# Substitutions in a nanobody against a phage tail terminator protein

The nanobody in this study covers a patch of β-strands and neighboring loops on a phage tail terminator protein from Lactobacillaceae. This surface mixes aromatic and aliphatic side chains with acidic and other polar groups. All structures and outcomes are computed predictions, with nothing measured in a laboratory.

Target sequence: MDFPERLVAEIRKLNLPIKTRIGNVGTDESAGFYPMPGGQVITEFMDGMKEQQLNYEYVIKSKDQDKAGDQLWAVSNFIEELDEIPSLDGSYDFEEITITSKPAQSQADEQGFFYWVVDFSAQIITYKKK

Starting nanobody: EVQLLESGGGEVQPGGSLRLSCAASGFLVYNSEMSWYRQAPGKQREWVSVIAISGNTNYAESVKGRFTISRDNAKNTLYLQMSSLRAEDTAVYYCAKLDPEGGELRVYWGQGTLVTVKP

The two are predicted to dock like this:
């Protein structure tokens, strides 16, 4: 199921200052999103088709609070308004993204990095094949 | 180095309450996705609750309304307040940190604390 890869491709179209990756932030300035537990199967059909809610957190690690905050809000607004995120292999159909937390900033770590975060959920339909 | 030390487990009557603690070192709990998992005898480890970096919380359906996850930045400690405990809640409870390092997700586990709800 290629939803994360399709989502990161859409976010990267914004050409933001910190390149978005799937998964963890690095040891230096970086941005990415990763799955969170607590997703739900909303409906399961006998043919194995499922309507699902997948939970994610988008994180920006940076010492530059203004740059990180601006990027976080740009990503948040962009993904909330996406109408389509088409699968390349037909493994899912996209329904919507909902922002599930307010953008928030953490305290600085020992190296002076702040973590800017927003939570979101993706509602998708997945299919048995693949 | 990441260390997670659970405490607060014990025996309790049905309907009782316990608070589990997870003292963390080597990182700030406020900057990490933190979770509780549990493993009953003969069963696979299952997710119980999560608190995101944002402060958003979520719960497994079986514990929703009865358990509350929280964190205390000053003590660098994760908590699980359990109430209305049932026999089915008997398990070893694990504190977990999702490690956002290196483009792969890793989970750091504590050693666990046993919760026993008497029949």

Residues are numbered sequentially along each chain, without an antibody numbering scheme. Each trial modifies the incumbent, the best design so far, and is compared with it.

## 1. N56H

With N56H in CDR2, predicted affinity decreases, and the starting design remains the incumbent. Asparagine hydrogen-bonds to target D119 and the backbone of target T100. The variant cannot be placed reliably, but histidine's larger ring probably fails to reproduce that geometry.

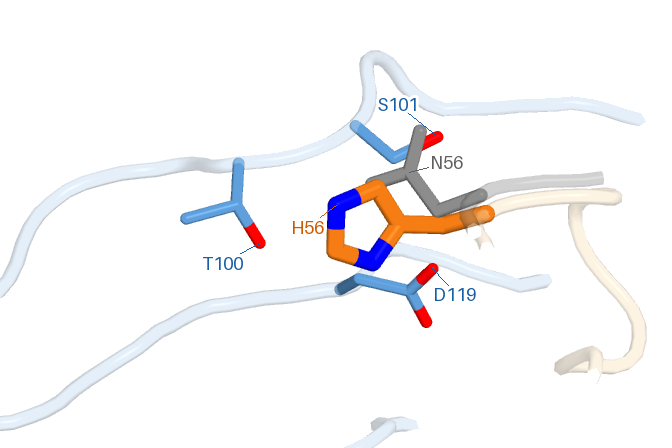
N56H is shown near target T100, S101 and D119, with the old side chain gray, the new one orange and target residues blue. In every panel, a dashed line is a polar contact in that particular model; the discussion ignores those that don't recur across predictions.

## 2. L98E

L98E in CDR3 is computed to be highly unfavorable and is dropped. Leucine rests against target Y34, whereas the variant has no dependable bound structure. Burying a carboxylate at this nonpolar contact is likely costly.

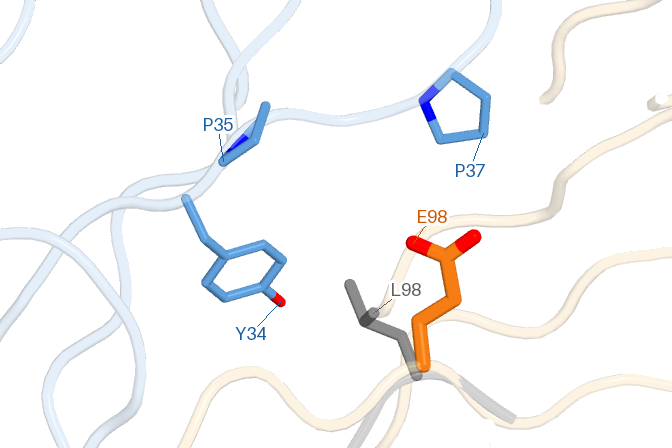
L98E is laid onto the earlier design's pose, beside target Y34, P35 and P37.

## 3. S54M

S54M in CDR2 makes predicted binding much weaker, so serine stays. It hydrogen-bonds to target D119 and, through its own backbone, to target E57. The variant's placement is uncertain, but methionine lacks the hydroxyl and may crowd the backbone contact.

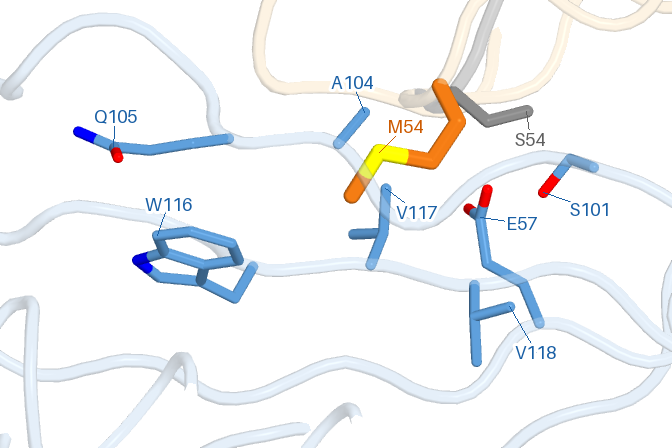
S54M is laid onto the earlier design's pose, near target E57, S101 and V117.

## 4. A52R

Predicted affinity falls sharply with A52R in CDR2, which is rejected. Alanine only grazes target M36, E57 and D119. The nearby acids might seem to invite arginine, yet no convincing complex emerges, suggesting too little room for it.

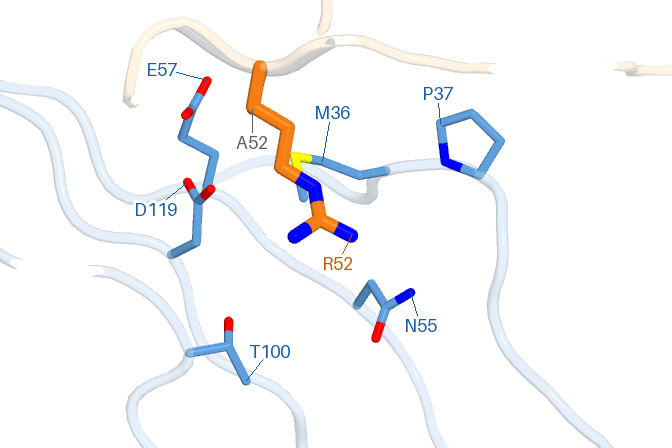
A52R is laid onto the earlier design's pose, near target M36, E57 and D119.

## 5. L105A

L105A in CDR3 leaves predicted affinity about unchanged, and the incumbent stands. Leucine lies against target P35, while alanine makes no lasting contact. Binder E101 gains packing with target T27 as binder P100 loses it with target N24, so the changes may offset one another.

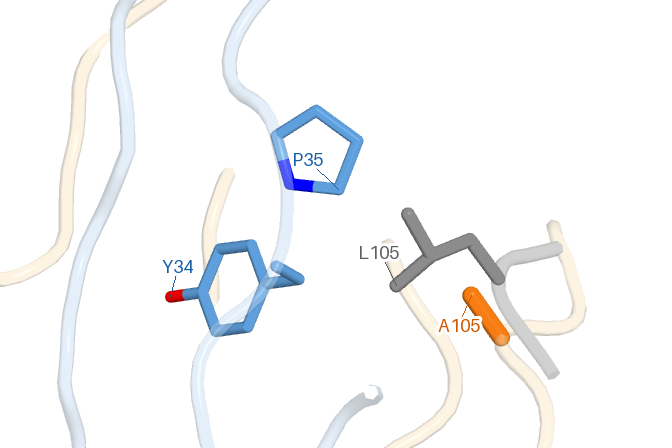
L105A appears beside target Y34 and P35.

## 6. N56Y

The N56Y variant is expected to be a much weaker binder and is discarded. Its contacts cannot be assigned reliably. As with histidine, a ring probably fits poorly where asparagine bridges target D119 and the T100 backbone.

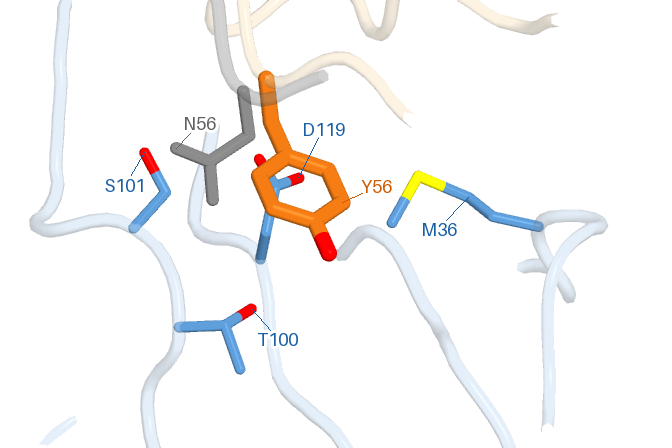
N56Y is shown with target M36, T100, S101 and D119.

## 7. V50I

V50I in CDR2 greatly decreases predicted affinity, so valine is retained. It sits against target P37, and the variant yields no trustworthy pose. Isoleucine adds just one carbon, which suggests a closely fitted contact.

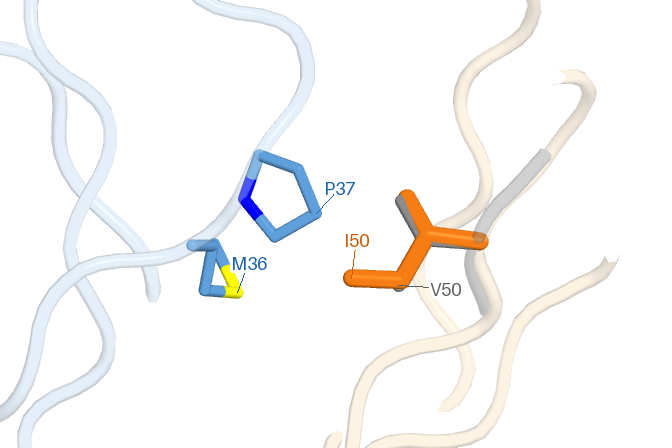
V50I appears next to target M36 and P37.

## 8. G103L

G103L in CDR3 greatly increases predicted affinity, and the variant becomes the incumbent. Glycine scarcely reaches target I22, whereas leucine packs against both I22 and P4. Covering this nonpolar patch plausibly explains the gain. Binder L28 and I53 also acquire contacts with target D109 and V59, respectively.

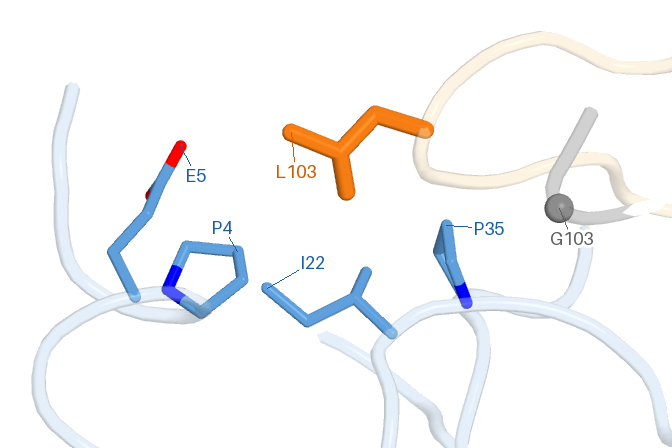
G103L is shown near target P4 and I22, with the old binder laid onto the new pose.

## 9. Y30T

Predicted binding is much weaker with Y30T in CDR1, which is not kept. Tyrosine lies against target S106 and Q107 and hydrogen-bonds to the latter. Threonine merely brushes them, apparently too short to replace either the ring or its distant hydroxyl.

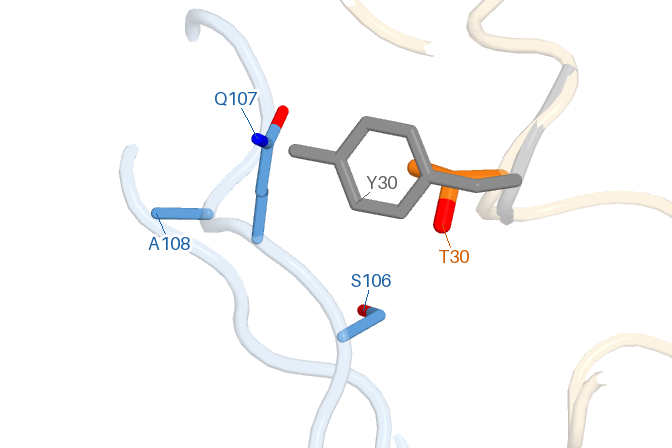
Y30T is drawn with target S106, Q107 and A108.

## 10. S54R

S54R is computed to be strongly unfavorable and is rejected. Serine's hydrogen bonds to target E57 and D119 give way to an uncertain arrangement. Together with S54M, this suggests that the site cannot accommodate a long side chain, even one of complementary charge.

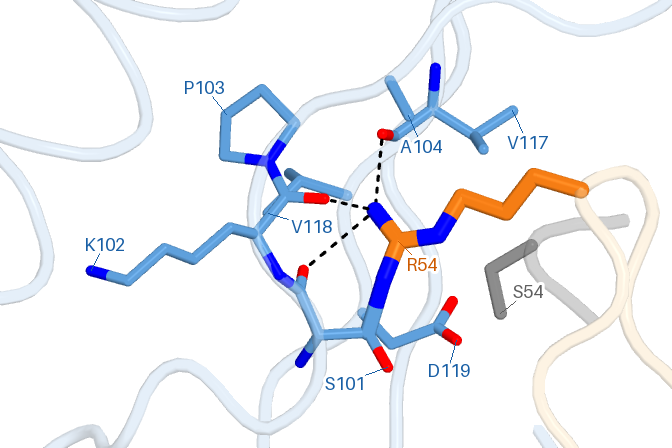
S54R appears near target S101, V117 and D119.

## 11. N31S

With N31S in CDR1, predicted affinity decreases steeply, so the incumbent holds. Asparagine hydrogen-bonds to target S106 and packs against target Y115, while serine keeps only the packing. The loss could reflect the missing bond or the smaller side chain.

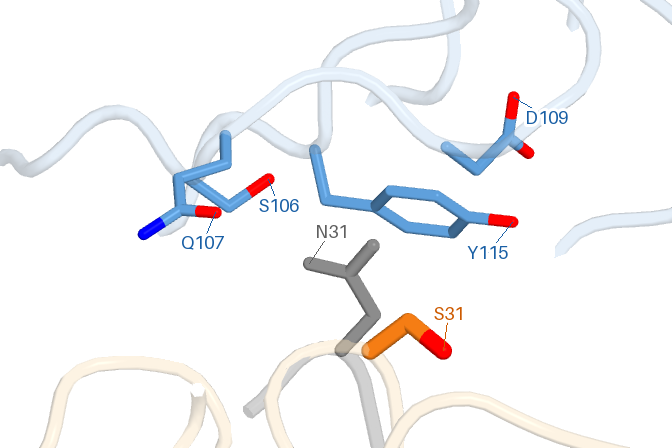
N31S is shown with target S106, Q107 and Y115.

## 12. L103F

L103F is expected to give a far weaker binder, and leucine stays. Its packing against target P4 and I22 is replaced by glancing contacts with target E5 and I22. Since glycine also fares much worse, this patch seems to need bulk of a particular shape, which a flat ring does not supply.

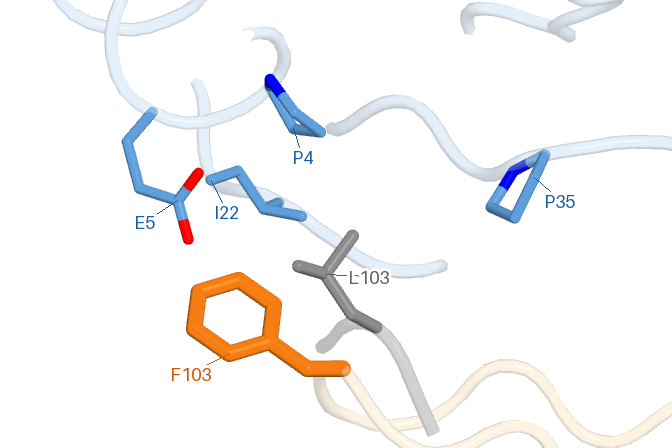
L103F is drawn beside target P4, E5 and I22.

## 13. E33L

E33L in CDR1 makes predicted binding stronger and joins G103L in the incumbent. Glutamate packs against target Y34, and leucine keeps that contact while adding target M36. An uncharged side chain probably suits these neighbors better and costs less to remove from water.

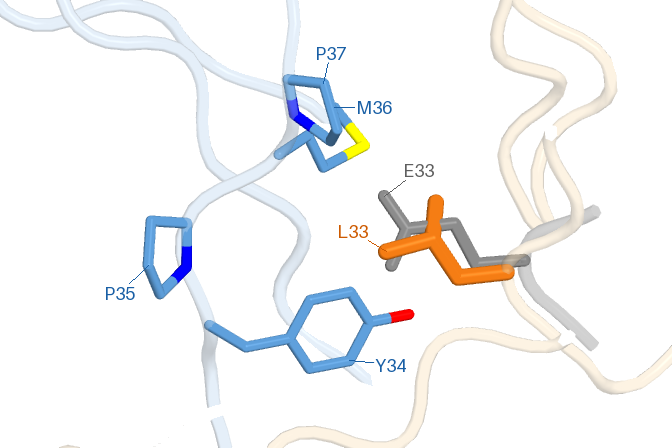
E33L appears with target Y34, P35, M36 and P37.

## 14. L28V

L28V in CDR1 is computed to be roughly neutral and is not adopted. Leucine touches target D109, but valine has no consistent partner, suggesting that this contact contributes little. Elsewhere, binder L103 regains a contact with target P4 that varies between models, and binder P100 loses one with target G23.

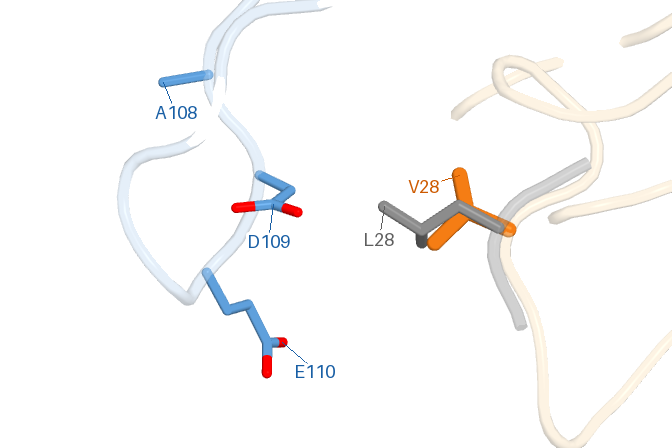
L28V is shown near target A108, D109 and E110.

## 15. N31I

Predicted affinity increases with N31I, which is carried forward. In the incumbent, asparagine hydrogen-bonds to the backbone of target Q107. Isoleucine gives up that bond but still packs against target Y115. Read alongside N31S, this suggests that filling the space matters more than hydrogen bonding.

Other shifts may contribute. Binder N56, L103 and L105 gain packing with target S101, P4 and P37, respectively. Binder I53 loses contact with target V59, and binder P100 loses a backbone hydrogen bond with target N24.

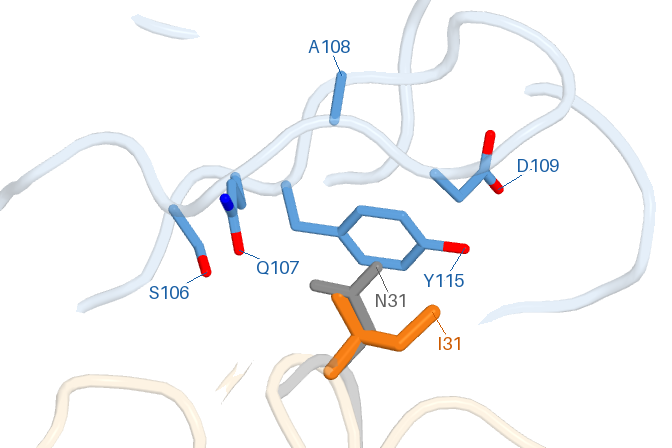
N31I is drawn with target S106, Q107 and Y115.

## 16. P100S

Predicted binding is essentially unchanged by P100S in CDR3, so proline remains. Its packing against target G23, N24 and Y34 is exchanged for hydrogen bonds between serine's backbone and target N24. Binder G102 gains a backbone bond with target I22, while binder N56 and L105 lose their contacts with target S101 and P37. Gains and losses appear to balance.

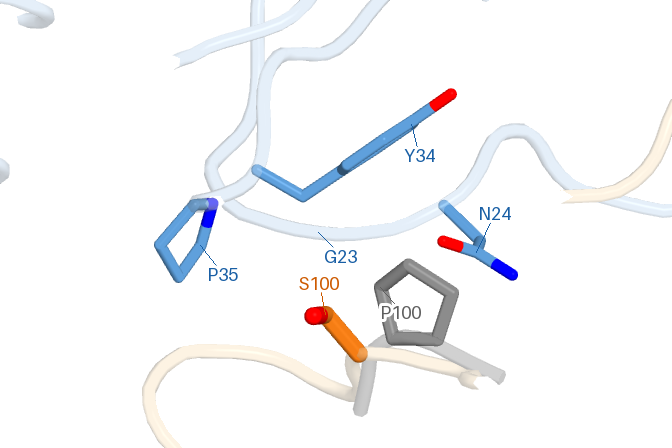
P100S appears beside target G23, N24 and Y34.

## The final design and what the target favors

The best design overall carries N31I, E33L and G103L, and is expected to be a much stronger binder than the start.

Final sequence: EVQLLESGGGEVQPGGSLRLSCAASGFLVYISLMSWYRQAPGKQREWVSVIAISGNTNYAESVKGRFTISRDNAKNTLYLQMSSLRAEDTAVYYCAKLDPEGLELRVYWGQGTLVTVKP

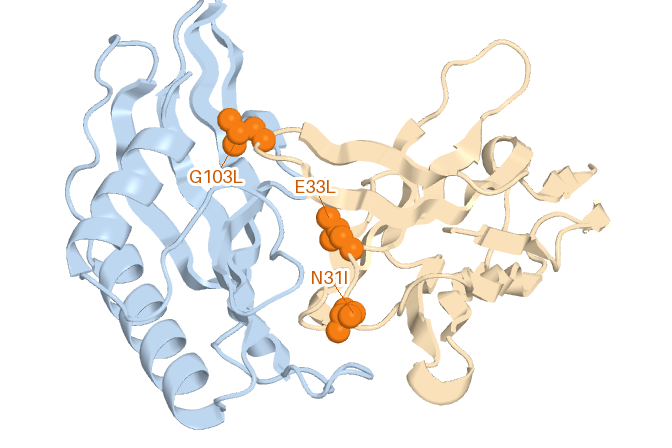
The final complex shows the target in pale blue and the binder in pale orange, with side chains that differ from the start as orange spheres.

The predictions favor aliphatic side chains at the target's nonpolar patches: binder L103 against P4 and I22, binder L33 against Y34 and M36, and binder I31 against Y115. Binder V50, L98 and the untested W47 meet target P37, while binder Y30 supplies a long aromatic side chain beside target Q107.

Near target E57 and D119, the predictions favor compact residues: alanine at binder position 52, and hydrogen-bonding serine and asparagine at 54 and 56. Binder positions 28, 100 and 105 are more forgiving, each tolerating the one substitution tried.

The binder changes to avoid, by these predictions, are long or ring-bearing side chains at 52, 54 and 56, a negative charge at 98, and shorter side chains at 30 and 31. Added nonpolar bulk seems to help only where it fits, since both isoleucine at 50 and phenylalanine at 103 sharply decrease predicted affinity.